# Designing a nanobody against a bacterial DNA primase

A phenylalanine in a loop, just past a short strand, is the most distinctive residue of this site on bacterial DNA primase. Around it lie lysines, an asparagine and several glycines, which leave the backbone accessible.

Target sequence: MTQVDFKSIKRAALHQAVALLNRWLPGGKLHGKEYVVRNPKRLDRQPGSFKINTSTGKWGDFAINQGGGDLISLRAYLDGVGQMEAAQRIAAELSISSPSAANARRNQRRKKD

Starting nanobody: QVQLQESGGGLVQPGGSLRLSCAASGLTDSIGVEGWFRQAPGKEREFVAMILVFIGLADYADSVKGRFTISRDNGKNTVYLQMDSLKPEDTAVYYCAARLKGVGPGPNREGNFSWGQGTQVTVSS

Modelled complex:
Amino acid sequence: MTQVDFKSIKRAALHQAVALLNRWLPGGKLHGKEYVVRNPKRLDRQPGSFKINTSTGKWGDFAINQGGGDLISLRAYLDGVGQMEAAQRIAAELSISSPSAANARRNQRRKKD
Amino acid sequence: QVQLQESGGGLVQPGGSLRLSCAASGLTDSIGVEGWFRQAPGKEREFVAMILVFIGLADYADSVKGRFTISRDNGKNTVYLQMDSLKPEDTAVYYCAARLKGVGPGPNREGNFSWGQGTQVTVSS
Repeated sequence: MTQVDFKSIKRAALHQAVALLNRWLPGGKLHGKEYVVRNPKRLDRQPGSFKINTSTGKWGDFAINQGGGDLISLRAYLDGVGQMEAAQRIAAELSISSPSAANARRNQRRKKD
Repeated sequence: QVQLQESGGGLVQPGGSLRLSCAASGLTDSIGVEGWFRQAPGKEREFVAMILVFIGLADYADSVKGRFTISRDNGKNTVYLQMDSLKPEDTAVYYCAARLKGVGPGPNREGNFSWGQGTQVTVSS
């Protein structure tokens, strides 16, 4: 049974927003709290009309009237998947960054004994 | 298919404030973005502020950041422009603009705005 806590995933993503956005949307620039970048879903566009607020997770593309209220919806938009699947992908990405990696390192050190 | 009606323009001294309103009617559930543009005499119409309707994310021209605030009352289908710390350079006809959610072939539907008739803002010492 897959358990998805959207609220917790949204908050965890916001705590790492700049790092996630640099991976998801490379080449963007941070202007204050706004991450400004080209929208990869529409090619050949240079204006800074695609923006993500790193404090709220709200995002939008003012050239095409697209937007969302959080980083889960952004991931869903970028991948062309539903919000459930996007949340699961974010949770998996953040678990790689969690204390579980420390446990794996501990296990490797015990093998060396 | 969307009709826009501005109000709230007028004459104000430098440093003063005005609040513009724009009521939308027609296919209002299909509005994706709303905003304000302005045109001073002898100049081209320029972007002032814009809001993504359901998200509430706003964008502003550099010349008005920190002085102007766009907001929307979704229940009334009305967008507002609060203009504070007004300068003579803000003198212009202000136009409300709305663009529907993508109905055409894709992301290149830029500039498909419906426009109001405009409201005059004059900032004079």

Numbering runs sequentially along each chain rather than following an antibody scheme. Every structure here, like every gain or loss in binding, is a computational estimate and not a measurement.

Initially, the nanobody's CDR2 residues M50, L52, L57 and D59 lie against target F62, and D59 forms a salt bridge with target K51. Binder V33 in CDR1 and R99 and L100 in CDR3 meet target N65. Each variant is built on, and compared with, the best design so far, called the reference. All edits are to the binder.

## G32→A, L57→Y and G104→T

Predicted affinity is higher with these edits. In CDR2, L57 lies against target K58, W59 and F62. Tyrosine keeps those contacts, reaches target K51 and hydrogen-bonds to target E34, as suits a ring tipped with a hydroxyl. In CDR1, A32 packs against target N65, which glycine only grazes. Position 104 in CDR3 makes no stable contact either way.

Binder V33 also gains contact with F62, while L100 loses its backbone hydrogen bond to N65. Tyrosine is a plausible contributor, but no edit is isolated. All three are carried forward.

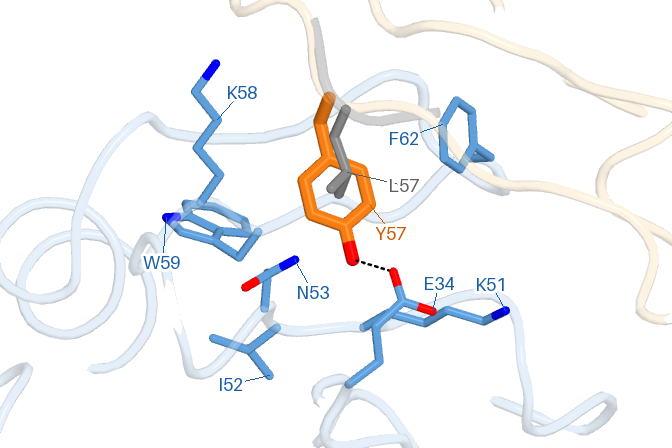
L57→Y beside target E34, K51, K58, W59 and F62, with the old side chain gray, the new one orange and target residues blue. In every panel, a dashed line is a polar contact in that particular model; some don't hold up in repeat predictions, and the text doesn't count them.

## A32→H, M50→W and P107→N

This combination is predicted to diminish binding sharply, and no reliable pose emerges. In the reference, A32 rests on target N65, M50 rests on target F62, and the P107 backbone hydrogen-bonds to target Q46. The bulky rings at 32 and 50 may crowd the interface, while losing proline may loosen CDR3. The reference stays.

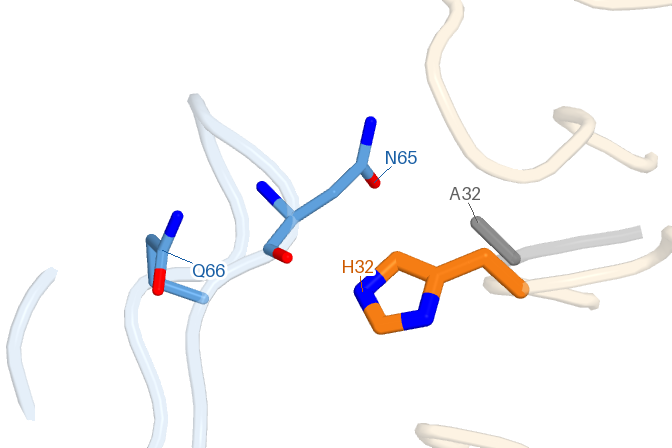
A32→H with target N65 and Q66.

## V33→I and V103→Q

The variant is superior by the score. Isoleucine keeps valine's contacts with target F62 and N65, and its extra carbon may fill the space better. In CDR3, Q103 only brushes N65, giving up the backbone hydrogen bond of V103, but L100 recovers its own bond to that residue. Binder Y57 also gains packing against target N53 and a hydrogen bond to its backbone. The benefit may therefore come partly from a resettling of the interface. Both edits enter the reference.

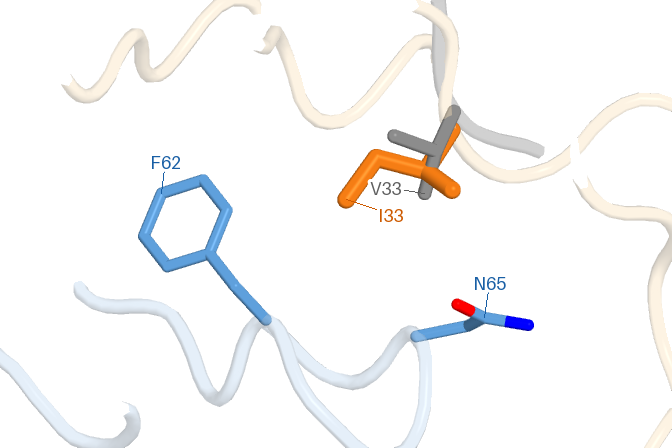
V33→I with target F62 and N65.

## L52→E and I55→T

Predicted affinity is far lower, with no dependable placement of the binder. L52 lies across target G60, F62 and N65, and I55 covers target K58, G67 and G68. Glycine-rich surface lets a nonpolar side chain sit close to the backbone. Glutamate probably buries a charge there, and threonine offers less nonpolar cover. Neither edit is kept.

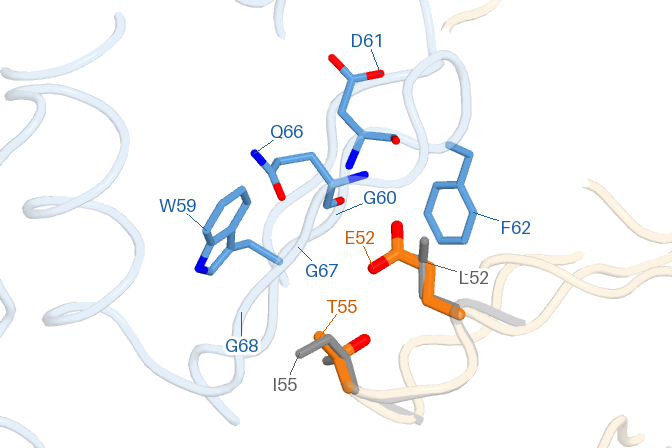
L52→E and I55→T near target G60, F62, G67 and G68.

## Y57→W and R109→Q

These edits are predicted to be strongly deleterious, leaving the pose uncertain. Tryptophan is aromatic, but it is wider than tyrosine and lacks the hydroxyl suited to bonding with target E34. In CDR3, R109 hydrogen-bonds to the backbone of target G48, which the shorter glutamine may not reach. Either loss could matter, and the reference is unchanged.

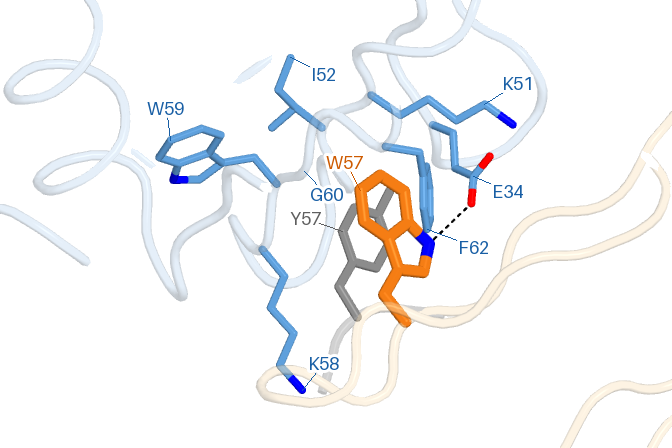
Y57→W among target E34, K51, K58, W59 and F62.

## L52→S and G106→S

By the score, this variant is far inferior, and its binding mode is unresolved. Small, polar serine probably cannot replace leucine's packing over target G60, F62 and N65. G106 in CDR3 only skims target Q46, so any effect of that edit is more likely to involve loop shape. Both edits are dropped.

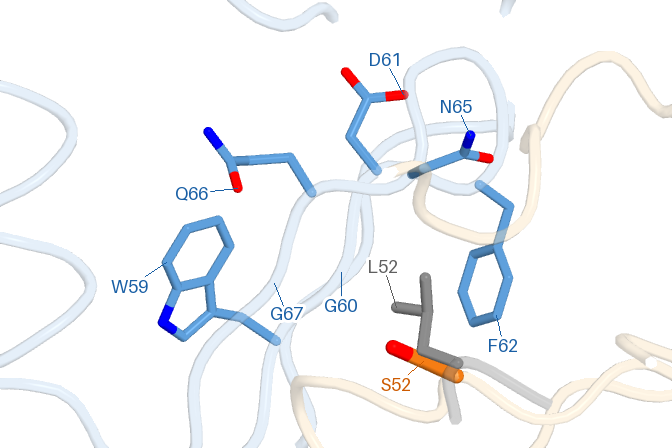
L52→S near target G60, F62 and N65.

## I55→Y and G106→F

The pair is predicted to diminish binding greatly, and the model finds no convincing complex. I55 sits against target K58, G67 and G68, where a long ring may not fit. Phenylalanine adds bulk at 106, which has only a glancing contact with target Q46. The reference holds.

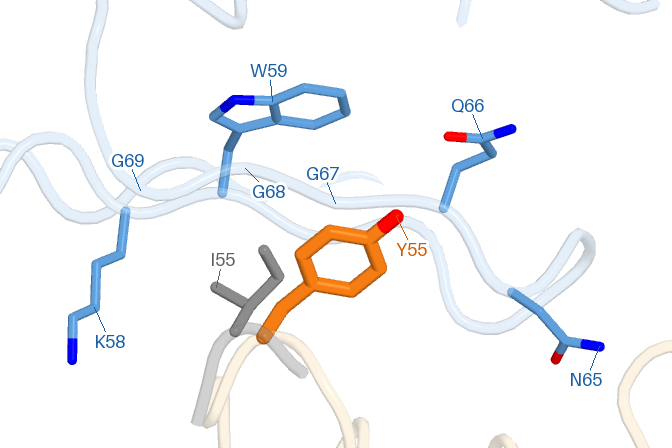
I55→Y near target K58, G67 and G68.

## G56→L, D59→E and L100→F

Predicted affinity is much lower, and no pose can be trusted. Binder D59 pairs with target K51 and touches F62, but also lies near the like-charged target E34. Glutamate keeps the charge while moving it outward, perhaps spoiling that balance. Binder G56 hardly contacts target K58, though glycine may help CDR2 turn. L100 bonds to target N65 through its backbone, so the contacts say little about phenylalanine there. None is retained.

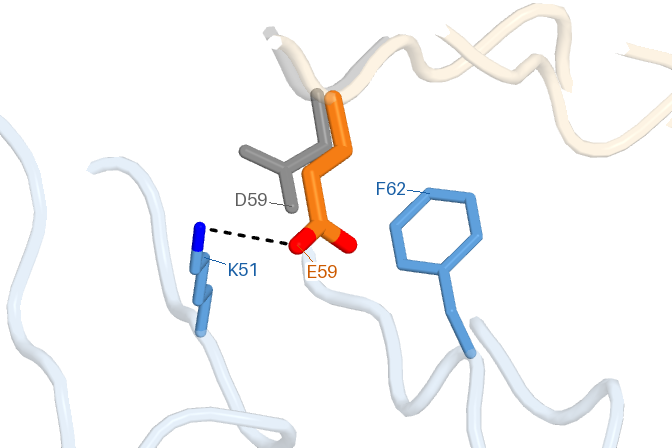
D59→E with target K51 and F62.

## L52→I, N108→D and R109→F

Together these are predicted to be highly deleterious, with no well-defined complex. Isoleucine is as nonpolar as leucine but branches nearer the backbone, which may alter the fit on target G60 and F62. Phenylalanine cannot supply the R109 side chain's hydrogen bond to target G48, and aspartate adds a charge where N108 just brushes target Q46. The reference stays.

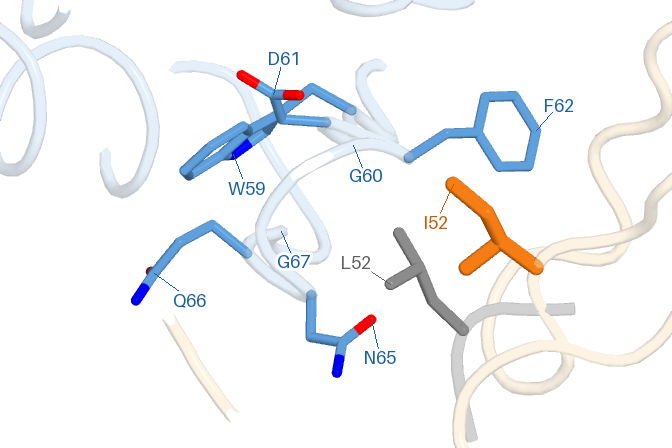
L52→I near target G60, F62 and N65.

## L52→I and Y57→E

The score rates this variant far inferior, and its pose is unreliable. Glutamate removes the ring that spans target K51, N53 and K58 through F62. Although lysines are nearby, its charge could be repelled by target E34. Isoleucine at 52 again has a companion edit, so its own cost remains unknown. Neither is adopted.

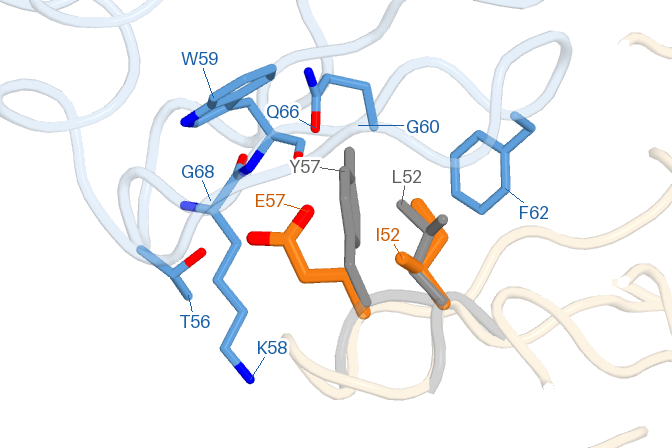
Y57→E and L52→I near target K58, W59, G60 and F62.

## Y57→R and R99→N

Predicted affinity is far lower here too, without a credible pose. Arginine at 57 could pair with target E34, but it brings positive charge near target K51 and K58 and gives up the ring. In CDR3, R99 hydrogen-bonds to target N65 and the backbone of F62, a span probably too long for asparagine. The reference is retained.

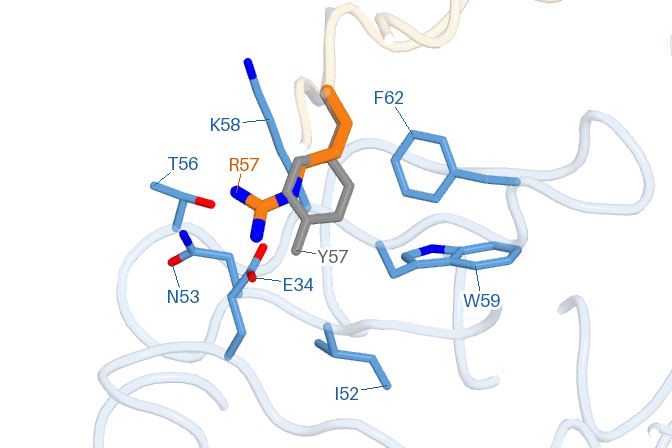
Y57→R among target E34, N53, K58, W59 and F62.

## P105→D and G106→P

These CDR3 edits are predicted to boost binding greatly. P105 packs against target A63 and I64, and G106 grazes target Q46, yet neither replacement makes a stable target contact. The gains appear nearby: the binder's K101 backbone hydrogen-bonds to target N65, T104 packs against N65, and P107 settles on target I64.

Proline restricts the backbone, whereas glycine leaves it flexible. Shifting the proline along by one position may favor a loop shape that presents its neighbors better. The edits are not tested separately, and both join the reference.

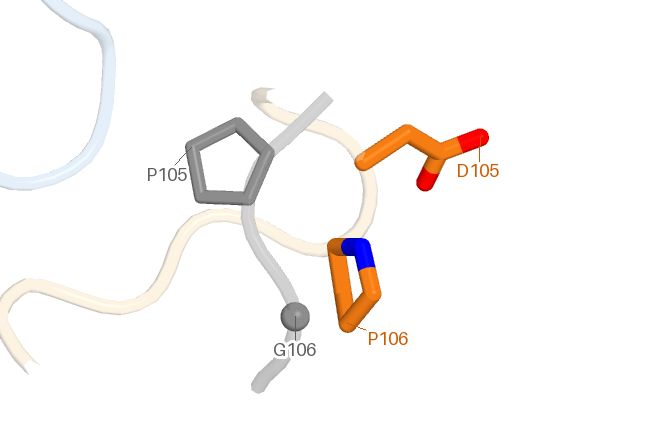
P105→D and G106→P, with no target residue close enough to be drawn.

## L52→G and A58→G

The variant is markedly inferior by the score and lacks a settled pose. Glycine at 52 removes the side chain covering target G60, F62 and N65, probably leaving a gap. Binder A58 only skims target E34 and F62, but adding two glycines may also loosen CDR2. Both edits are discarded.

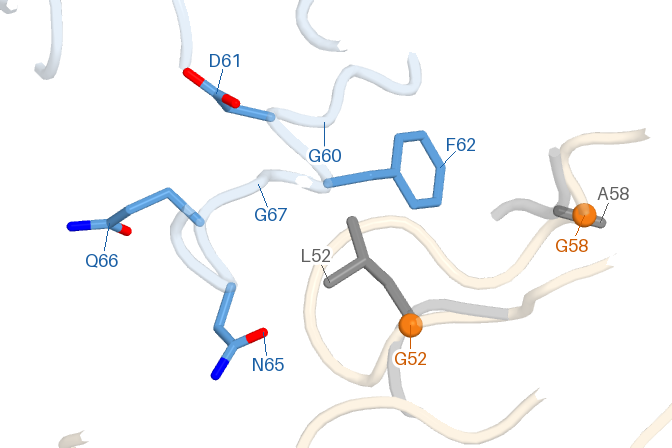
L52→G and A58→G near target G60, F62 and N65.

## D59→I and N112→G

Predicted affinity is much lower, although a pose is still obtained. Isoleucine keeps contact with target F62 but loses both the packing and the salt bridge with target K51. Position 112 in CDR3 has no stable contact before or after. Elsewhere, binder P107 leaves target I64, and N108 loses its backbone hydrogen bond to target A63. The missing charge pair is a likely cause, though the new glycine could also disturb CDR3. The reference stands.

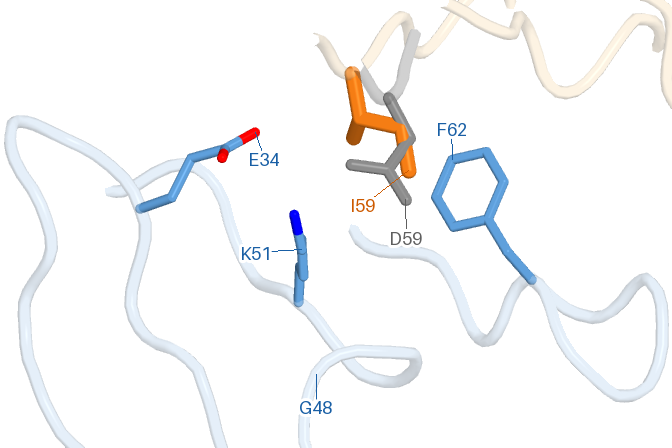
D59→I with target E34, K51 and F62.

## K101→H and N108→Y

This pair is predicted to be severely deleterious, and the binder's placement becomes uncertain. K101 hydrogen-bonds to target N65 and N108 to target A63, both through the binder's backbone. New side chains could in principle keep those bonds, so the contacts alone do not explain the result. The rings may distort the loop. Neither edit is kept.

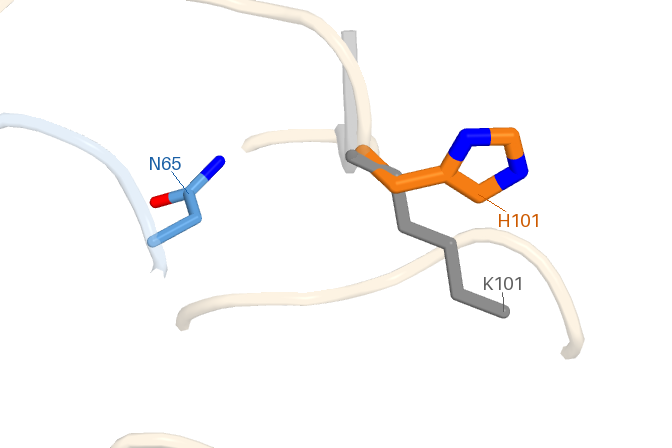
K101→H beside target N65.

## R99→M and P107→S

The edits are predicted to diminish binding steeply, with no reliable complex. Methionine is long but cannot reproduce arginine's hydrogen bonds to target N65 and the F62 backbone. Serine gives up the proline ring resting on target I64 and may make CDR3 more flexible. The reference is unchanged.

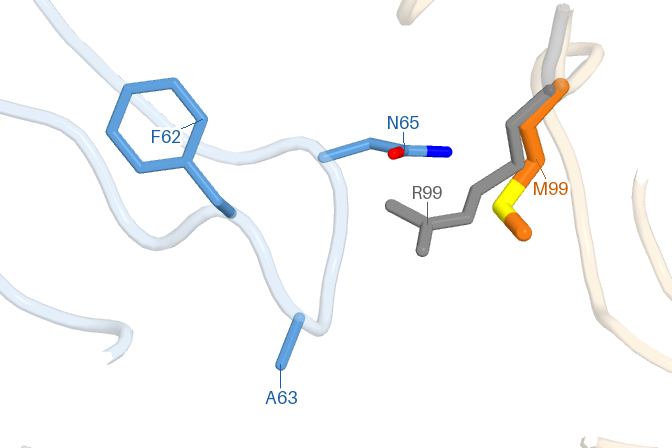
R99→M near target F62, A63 and N65.

## A32→L and A58→I

By the score the variant is far inferior, and no clear pose is found. Alanine at 32 already reaches target N65, so leucine, like histidine earlier, may be too large. Binder A58 makes only slight contact with target E34 and F62, and the contacts do not show whether isoleucine fits. Both edits are set aside.

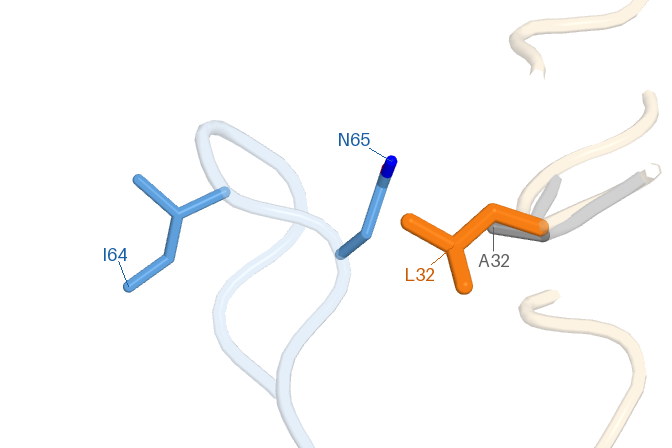
A32→L beside target I64 and N65.

## The final design

The best design overall is the reference established by P105→D and G106→P, which also carries G32→A, V33→I, L57→Y, V103→Q and G104→T. Its predicted affinity is far higher than at the start, and its interface is modelled with confidence.

Final nanobody: QVQLQESGGGLVQPGGSLRLSCAASGLTDSIAIEGWFRQAPGKEREFVAMILVFIGYADYADSVKGRFTISRDNGKNTVYLQMDSLKPEDTAVYYCAARLKGQTDPPNREGNFSWGQGTQVTVSS

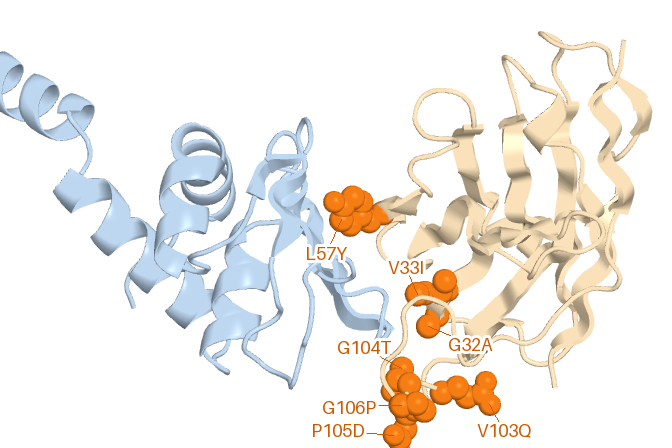
The final complex, with the target pale blue, the binder pale orange and side chains that differ from the start as orange spheres.

## What this target wants from a binder

The predictions favor nonpolar cover around target F62 and the neighboring glycines, supplied by binder I33, M50, L52 and I55. At the edge of that patch, they favor tyrosine at 57, combining broad packing with hydrogen bonds to target E34 and N53, and aspartate at 59, paired with target K51.

Along target F62 to N65, they favor a small alanine at binder position 32, a long hydrogen-bond donor in R99, and a CDR3 shaped to offer the backbones of L100, K101 and N108. Binder T104 and P107 pack against target I64, and the D105–P106 pair probably helps indirectly.

The predictions disfavor variants that add bulk at 32 or 50, replace L52 or I55, exchange Y57 for a charged or larger residue, or alter D59 or R99. Because every variant combines edits, these preferences are inferences, best supported where several substitutions at one position agree.